# Side-chain substitutions in a minibinder against an archaeal DUF116 protein

The starting design was a 79-residue minibinder that lay with its second and third helices, and the loop between them, against a helical surface of the DUF116 domain-containing protein from Candidatus Bathyarchaeota archaeon. All structures and outcomes here were computed, and none was measured in a laboratory.

Target sequence, possibly one domain of the protein: MGVDEKQLLQLYVDTKNNASKKKFATASYSERILLLPQCLHSRDCHAELKEYGYECVECGKCGIPEITHQAKKPSYKDVFIILGGCVATKILSKGKPKACLGVSCLKELVLGSFVCEKLGVAAQGIALLRDGCVETAVNWKKVNNVLRLNLTLHK

Starting binder: MSKEIEKLEKEIEKLLKKAKKLIKEKKASDKEIKAYKRLQRLFEAAKRFAEKGYSDEFIIEAYKIIKRALKKLIKKVKQ

In silico complex, binder last:
Amino acid sequence: MGVDEKQLLQLYVDTKNNASKKKFATASYSERILLLPQCLHSRDCHAELKEYGYECVECGKCGIPEITHQAKKPSYKDVFIILGGCVATKILSKGKPKACLGVSCLKELVLGSFVCEKLGVAAQGIALLRDGCVETAVNWKKVNNVLRLNLTLHK
Amino acid sequence: MSKEIEKLEKEIEKLLKKAKKLIKEKKASDKEIKAYKRLQRLFEAAKRFAEKGYSDEFIIEAYKIIKRALKKLIKKVKQ
């Protein structure tokens, strides 16, 4: 992906994040989901694929167990570890959460933004630091900060 | 299919010309000049999106984002 293409996709994602931030932060944690990409898995991951994504075995070789704990702690509705956008669309269509935080490559964040807008889901997207099929990376501090966005009067 | 895309391209080209003229007339800040050059580069990248397999729907949205950013820059330079 060229530098200018990546910058434009990032501008697109930033624009959509800013537009949806208030609605996302106003949704209660129990009405939010977290979507994580399977490519964060270690090469040795033994997670089993189920209908709505992978079930983590908490081996600790990647950041998914920790971020899942950080999402469940304030009572996020669910956390999904997905292979691709088809599963994401299925989860969003059936679950109908009020808000969604997604981590993926920029192209998938753009596609996810279209799906969320069509379904009325307030979305926040955080791009991976590197692309790949396995052992990718994300800024986990940024993911945690967005997870906890809250504009509700009683928190 | 390209009628909306062609319309947006022509609108963005006009806004780029207007912004360039105002930047010179108002002696815009370095920050404003950098923003202009960035938007010009992003517009050129967006014109190649069809060749890279992006849908018309995405290209239209990208152009709308660039157009809005150019209008905001022009308003700021005029102040």
């Amino acid at each position: 992906m060229g530098v200018d293409e990546k910058q434009l996709l990032q501008l697109y994602v930033d624009t959509k994040n800013n537009a949806s931030k208030k609605k996302f932060a106003t949704a209660s944690y129990s009405e939010r989901i977290l979507l994580l990409p399977q490519c964060l898995h270690s090469r040795d991951c033994h997670a089993e694929l189920k209908e709505y994504g992978y079930e983590c075995v908490e081996c600790g070789k990647c950041g998914i167990p920790e971020i899942t704990h950080q999402a469940k702690k304030p009572s996020y509705k669910d956390v999904f570890i997905i292979l691709g956008g088809c599963v994401a669309t299925k989860i969003l269509s059936k679950g109908k959460p009020k808000a969604c935080l997604g981590v993926s490559c920029l192209k998938e964040l753009v596609l996810g933004s279209f799906v969320c807008e069509k379904l009325g889901v307030a979305a926040q997207g955080i791009a991976l630091l590197r692309d790949g099929c396995v052992e990718t990376a994300v800024n986990w501090k940024k993911v945690n900060n967005v997870l906890r966005l809250n504009l509700t009067l009683h928190k | 299919m390209s009628k909306e895309i062609e319309k947006l391209e022509k609108e963005i080209e006009k806004l780029l010309k207007k912004a360039k003229k105002l930047i010179k007339e108002k002696k815009a800040s370095d920050k404003e000049i950098k923003a202009y050059k960035r938007l010009q580069r992003l517009f050129e990248a967006a014109k190649r999106f069809a060749e890279k397999g992006y849908s018309d729907e995405f290209i239209i949205e990208a152009y709308k984002i660039i157009k809005r950013a150019l209008k905001k820059l022009i308003k700021k330079v005029k102040q």

On helix 2 of the binder, Leu42 and Phe49 lay against the target's Leu8, Ala45 rested on its Asp4, and Arg41 and Lys52 formed salt bridges with its Asp4 and Glu5. Binder Tyr54, in the loop, hydrogen-bonded to that same glutamate. On helix 3, Phe58, Ile65 and Ile66 covered a largely hydrophobic stretch of the target, while Glu61 paired with the target's Lys16. A script chose the substitutions, and each step was built on and compared with the incumbent, the best design up to that point.

## Helix 2 beside the target's Leu8

Step 1, A46S, was predicted to weaken binding. Binder Ala46 had only grazed the target's Leu8, and with serine there the complex could not be modelled with confidence. Serine is more polar than alanine and less inclined to form a helix, either of which may have mattered beside a hydrophobic side chain. The starting design remained the incumbent.

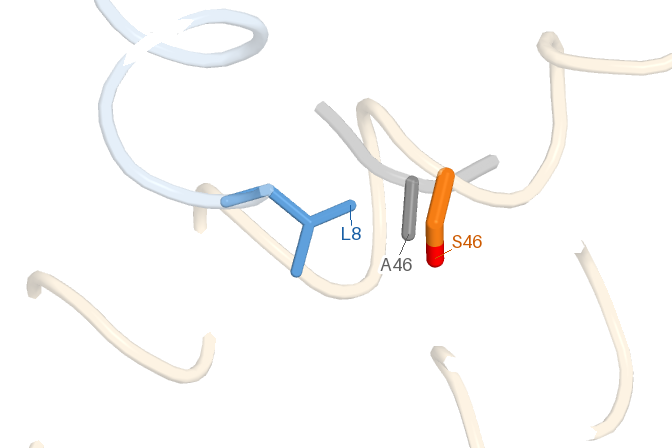
A46S beside the target's Leu8, with the old side chain in gray, the new one in orange and target residues in blue. Only one of the repeated predictions is pictured each time, with dashes for its possible hydrogen bonds; the discussion ignores those that don't recur across predictions.

Step 2, R41L+A46H, was predicted to bind far worse and was discarded. No reliable binding geometry emerged. Leucine could not reproduce the salt bridge from binder Arg41 to target Asp4, and histidine placed a polar ring where there had been only a methyl group. The effects of the two could not be separated.

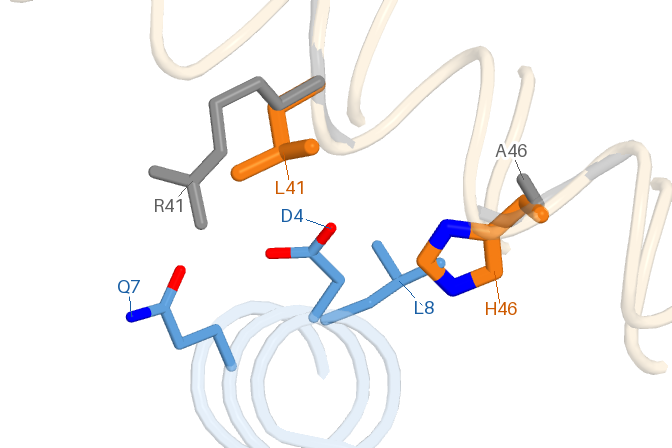
R41L+A46H laid onto the earlier design's pose, with target Asp4, Gln7 and Leu8.

With K7R+L42Y in step 3, the modelled interaction became much stronger, and both substitutions were carried forward. Binder position 7, on helix 1, had no persistent contact with the target as lysine or arginine. Tyr42 kept the leucine's contacts with target Gln7 and Leu8 and also reached Leu11. This wider coverage by an aromatic ring was the likelier source of the gain, although neither substitution was tested alone. Nearby, binder Phe49 picked up target Leu9, and Arg48 and Ala45 replaced Lys52 and Tyr54 as partners of target Glu5.

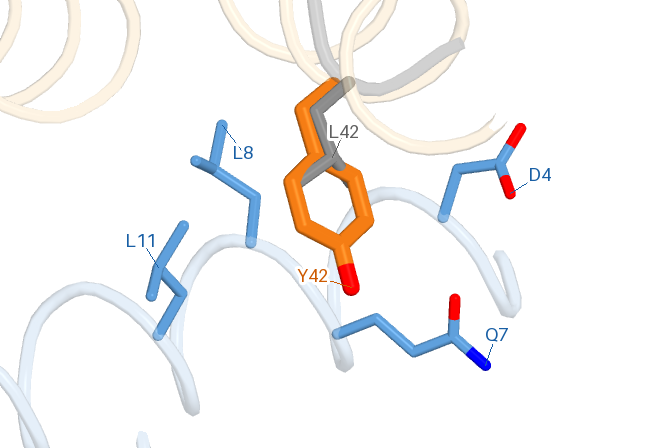
L42Y with target Asp4, Gln7, Leu8 and Leu11.

## The hydrophobic patch between helices 2 and 3

Step 4, I66E, was predicted to weaken binding greatly and was not kept. Binder Ile66 had packed against target Leu8, whereas the glutamate hydrogen-bonded to target Tyr12. Binder Phe49 also shifted from target Glu5 toward Tyr12. One new hydrogen bond was probably poor compensation for losing nonpolar packing and bringing a charge into a hydrophobic patch.

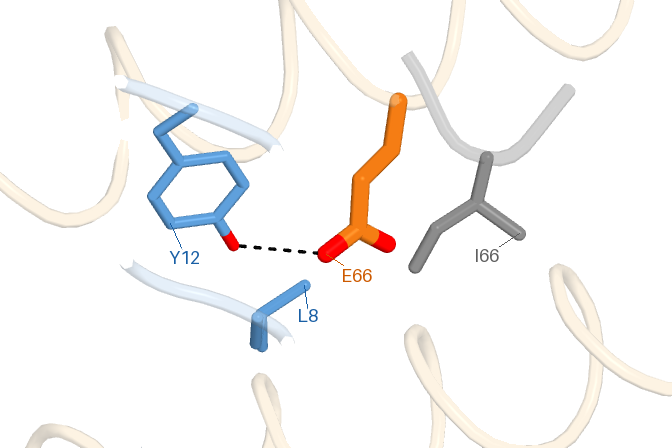
I66E with target Leu8 and Tyr12.

F49V, in step 5, also made the modelled interaction much weaker. The binder's phenylalanine had spanned target Glu5, Leu8 and Leu9, but valine reached only Glu5, and binder Ile66 lost its contact with Leu8 as well. The short, branched side chain appeared to leave both leucines poorly covered, and Phe49 was retained.

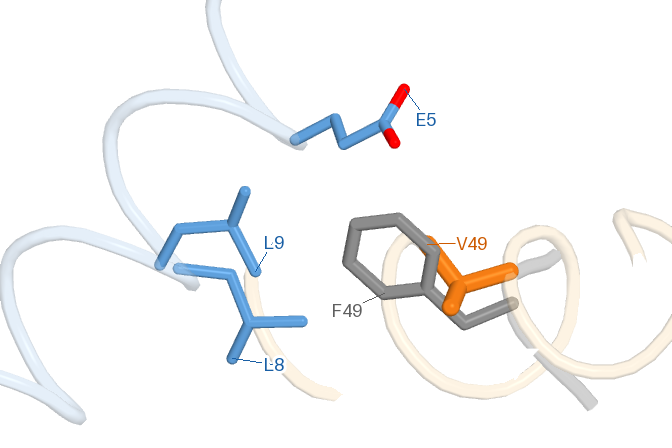
F49V with target Glu5, Leu8 and Leu9.

In step 6, A45F+F49L was predicted to bind far worse than the incumbent, which stayed in place. The variant had no dependable placement on the target. Binder Ala45 had sat directly against target Asp4 and Glu5, plausibly leaving no room for a ring, while leucine offered a smaller surface than Phe49. Either change could have been responsible.

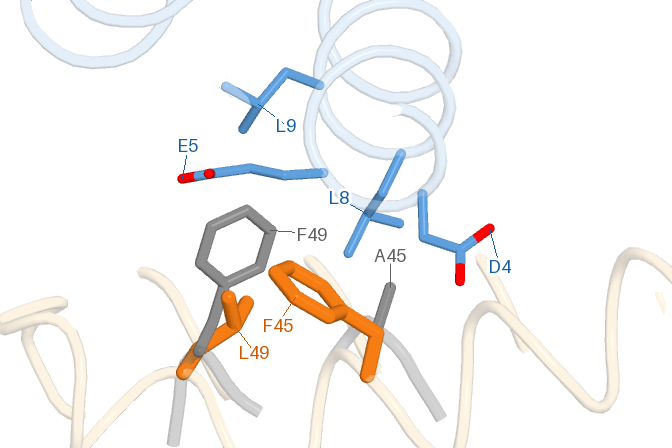
A45F+F49L with target Asp4, Glu5, Leu8 and Leu9.

## The loop and the start of helix 3

Step 7, S55M, was predicted to strengthen binding and joined the incumbent. Binder Ser55 had made no lasting contact, whereas methionine extended from the loop onto target Leu111 and Phe114. Binder Glu61 also gained packing against target Lys16, though Ile66 slipped off Leu8. A long, flexible, nonpolar side chain seemed to make use of hydrophobic surface beyond the serine's reach.

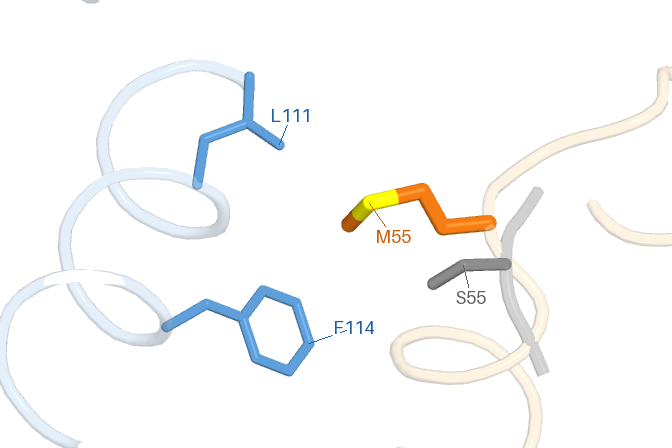
S55M with target Leu111 and Phe114.

The modelled interaction was much weaker with A45H+F58M in step 8, and the pair was set aside. Binder Phe58 had contacted target Leu9, Tyr12, Val110 and Phe114, and Ala45 had contacted Asp4 and Glu5. The variant's position was too uncertain to show what became of these contacts, and this step alone could not apportion the loss.

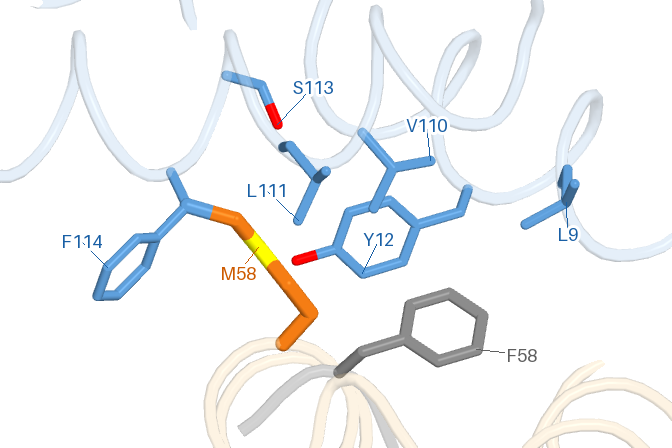
F58M with target Leu9, Tyr12, Val110, Leu111, Ser113 and Phe114.

Step 9, F58M alone, was predicted to bind better and became the incumbent. Binder Met58 kept target Val110 and gained Leu111, which Met55 gave up, but it no longer touched Leu9, Tyr12 or Phe114. Binder Tyr54 now packed against Leu9 and regained its hydrogen bond to target Glu5, while Lys52 took back the salt bridge from Arg48. Methionine's flexibility may have let the loop settle more favorably, despite its narrower set of contacts. The comparison also implicated His45 in the loss at step 8.

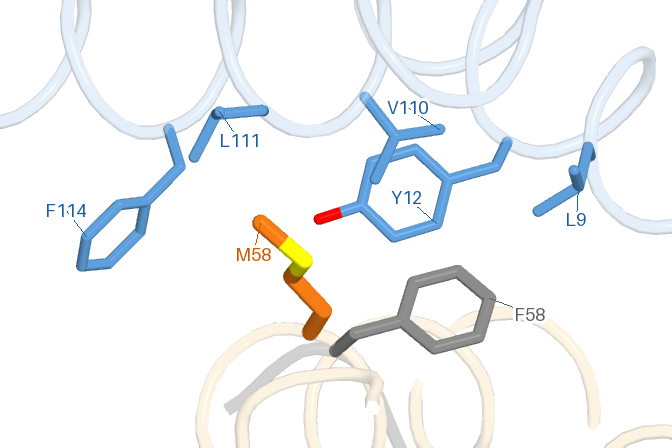
F58M with target Leu9, Tyr12, Val110, Leu111 and Phe114.

## Charged contacts and neighboring packing

Step 10, R41L+A46F, was predicted to weaken binding sharply and was dropped. Binder Arg41 had both packed against and formed a salt bridge with target Asp4, whereas Leu41 held no consistent contact. Phe46 lay against target Leu11 and Tyr12, but the binder had adopted a different pose. The ring may have been too large for the original arrangement, although the missing salt bridge could also have driven the shift.

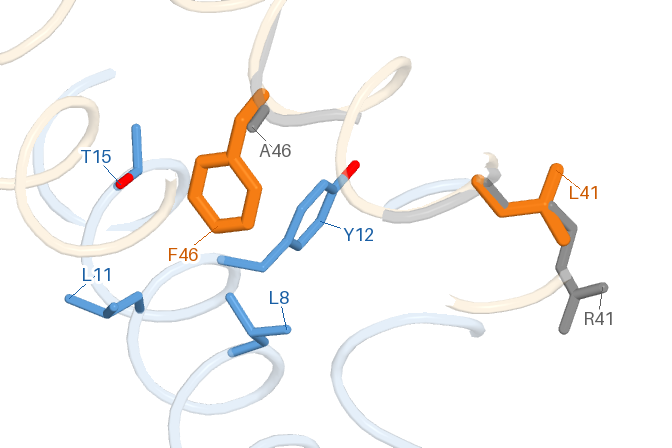
R41L+A46F with target Leu8, Leu11, Tyr12 and Thr15, the old binder laid onto the new pose.

Under K52R+I65V in step 11, the modelled interaction grew much weaker, leaving the incumbent unchanged. Binder Arg52 preserved the salt bridge to target Glu5 and added packing there, but came close to the like-charged target Lys107. Val65 touched the same target residues as isoleucine had, Leu11, Tyr12 and Thr15, while binder Ala62 lost its contact with Tyr12. Charge repulsion and looser packing by the shorter valine were both possible causes.

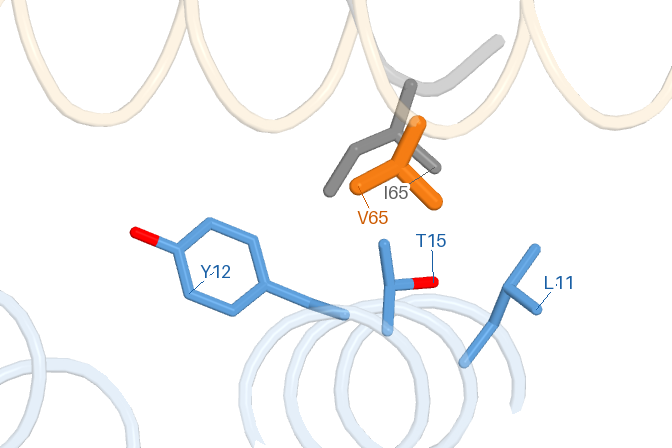
I65V with target Leu11, Tyr12 and Thr15.

Step 12, Y42L+E61D, was predicted to bind worse and was not adopted. Returning binder position 42 to leucine removed its contact with target Leu11. Asp61 kept the salt bridge to target Lys16 and hydrogen-bonded to Tyr12, but it stopped packing against the lysine and sat near the target's negatively charged Glu117. Binder Arg48 again displaced Lys52 and Tyr54 at target Glu5. The result was consistent with a benefit from Tyr42, though the aspartate may have contributed to the loss.

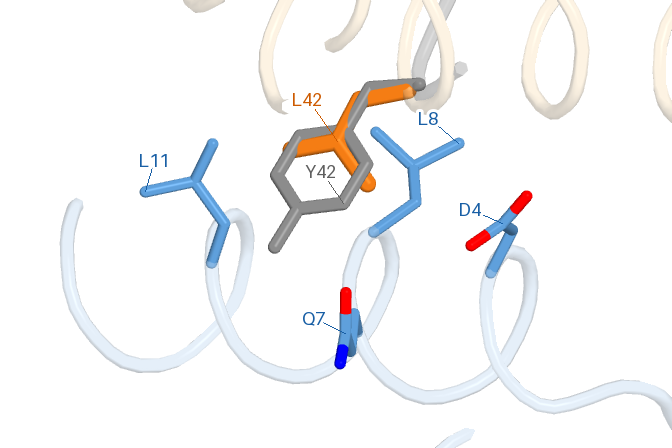
Y42L with target Asp4, Gln7, Leu8 and Leu11.

K52R alone, in step 13, left predicted binding about the same, so Lys52 stayed. The binder's arginine maintained the salt bridge to target Glu5, packed against it and formed a backbone hydrogen bond with target Lys107. Either basic residue thus appeared adequate. This pointed to I65V as the main liability in step 11, even though the arginine had been placed somewhat differently there.

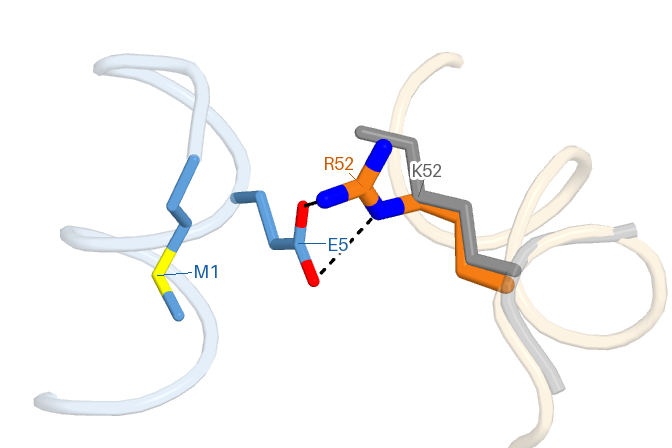
K52R with target Met1 and Glu5.

## The face of helix 2

Step 14, A45V, was predicted to bind far worse and was rejected. Binder Ala45 had fitted against target Asp4, and with valine no well-defined complex was obtained. Along with the phenylalanine and histidine variants, this suggested that the two helices approached too closely here for a larger side chain. Valine's lower helix propensity may have added to the cost.

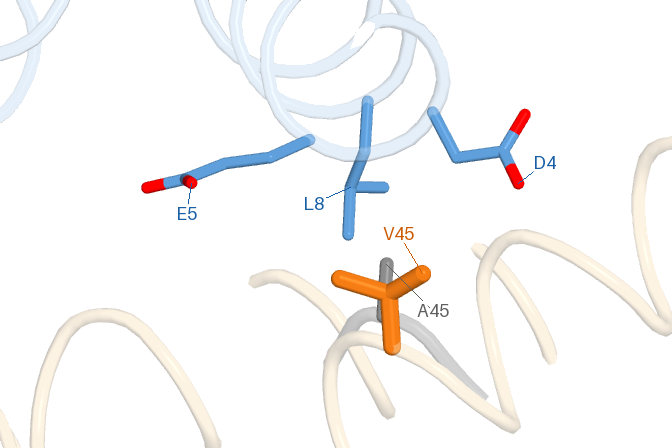
A45V laid onto the earlier design's pose, with target Asp4, Glu5 and Leu8.

In step 15, F49Y was predicted to weaken binding greatly, and the incumbent stood. The binder's phenylalanine had covered target Glu5, Leu8 and Leu9, while the tyrosine variant could not be positioned reliably, so no new contacts explained the result. The added hydroxyl may have lacked space or a hydrogen-bonding partner. Given the loss with valine, the site seemed to favor a large ring without a polar tip.

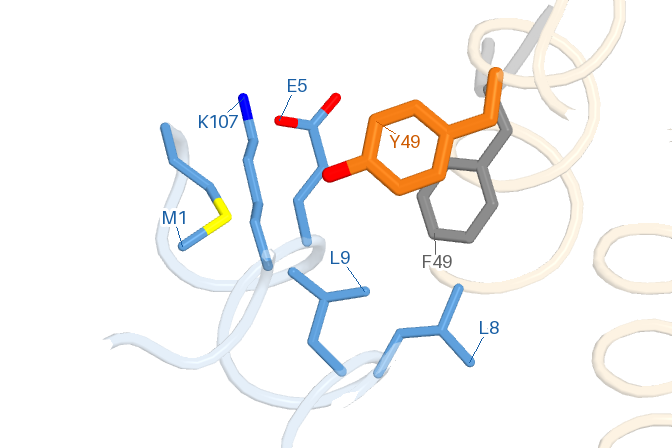
F49Y with target Met1, Glu5, Leu8, Leu9 and Lys107.

## Along helix 3

Step 16, K75R, left the modelled interaction essentially unchanged and was not carried forward. Neither side chain at binder position 75 engaged the target persistently. Little effect would be expected from a charge-preserving exchange away from the interface.

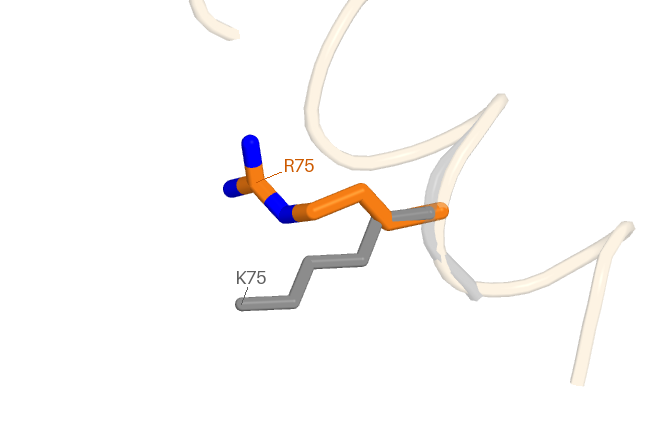
K75R, with no target residue close enough to be drawn.

Step 17, E61L, was predicted to bind far worse, and the glutamate was kept. Binder Leu61 still packed against target Tyr12 and Lys16, but the salt bridge to the lysine disappeared, as did the contact between binder Ala62 and Tyr12. Nonpolar packing apparently could not stand in for charge pairing at this position.

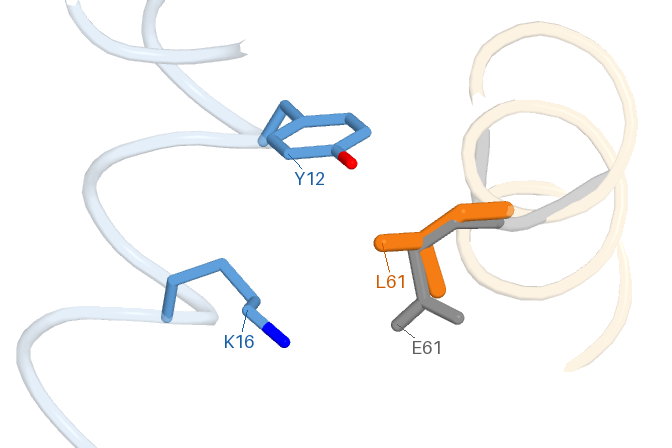
E61L with target Tyr12 and Lys16.

## The resulting interface

The best design overall was the incumbent from step 9, carrying K7R+L42Y+S55M+F58M. It was predicted to bind far better than the starting design, and its interface was modelled with confidence.

Final binder: MSKEIERLEKEIEKLLKKAKKLIKEKKASDKEIKAYKRLQRYFEAAKRFAEKGYMDEMIIEAYKIIKRALKKLIKKVKQ

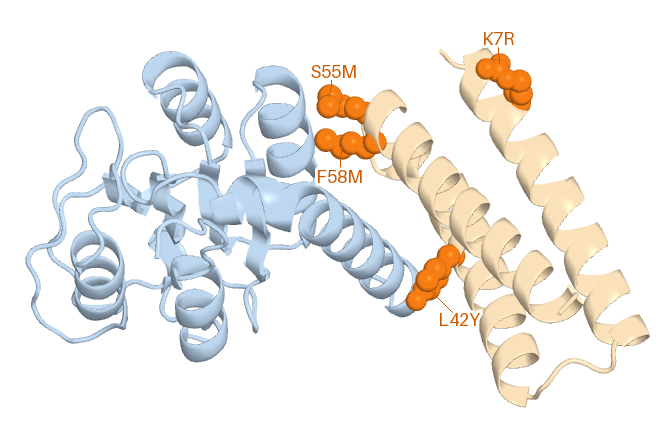
The whole final complex, with the target in pale blue, the binder in pale orange and the side chains that differ from the start as orange spheres.

The predictions favored close nonpolar coverage of the target's Leu8, Leu9, Leu11 and Tyr12. On the binder, this meant phenylalanine at 49, isoleucine at 66 and probably isoleucine at 65 and tyrosine at 42. Flexible methionines at binder positions 55 and 58 suited the adjoining target patch of Val110, Leu111 and Phe114. Around these surfaces, the favored design matched the target's charges: binder Glu61 with Lys16, a lysine or arginine at 52 with Glu5, supported by Tyr54, and Arg41 with Asp4, although Arg41 was never replaced on its own.

Alanine was favored over every alternative tried at binder positions 45 and 46, where space appeared tight. The predictions also argued against shrinking or hydroxylating the ring at 49, placing an acidic side chain at 66, and removing the negative charge at 61.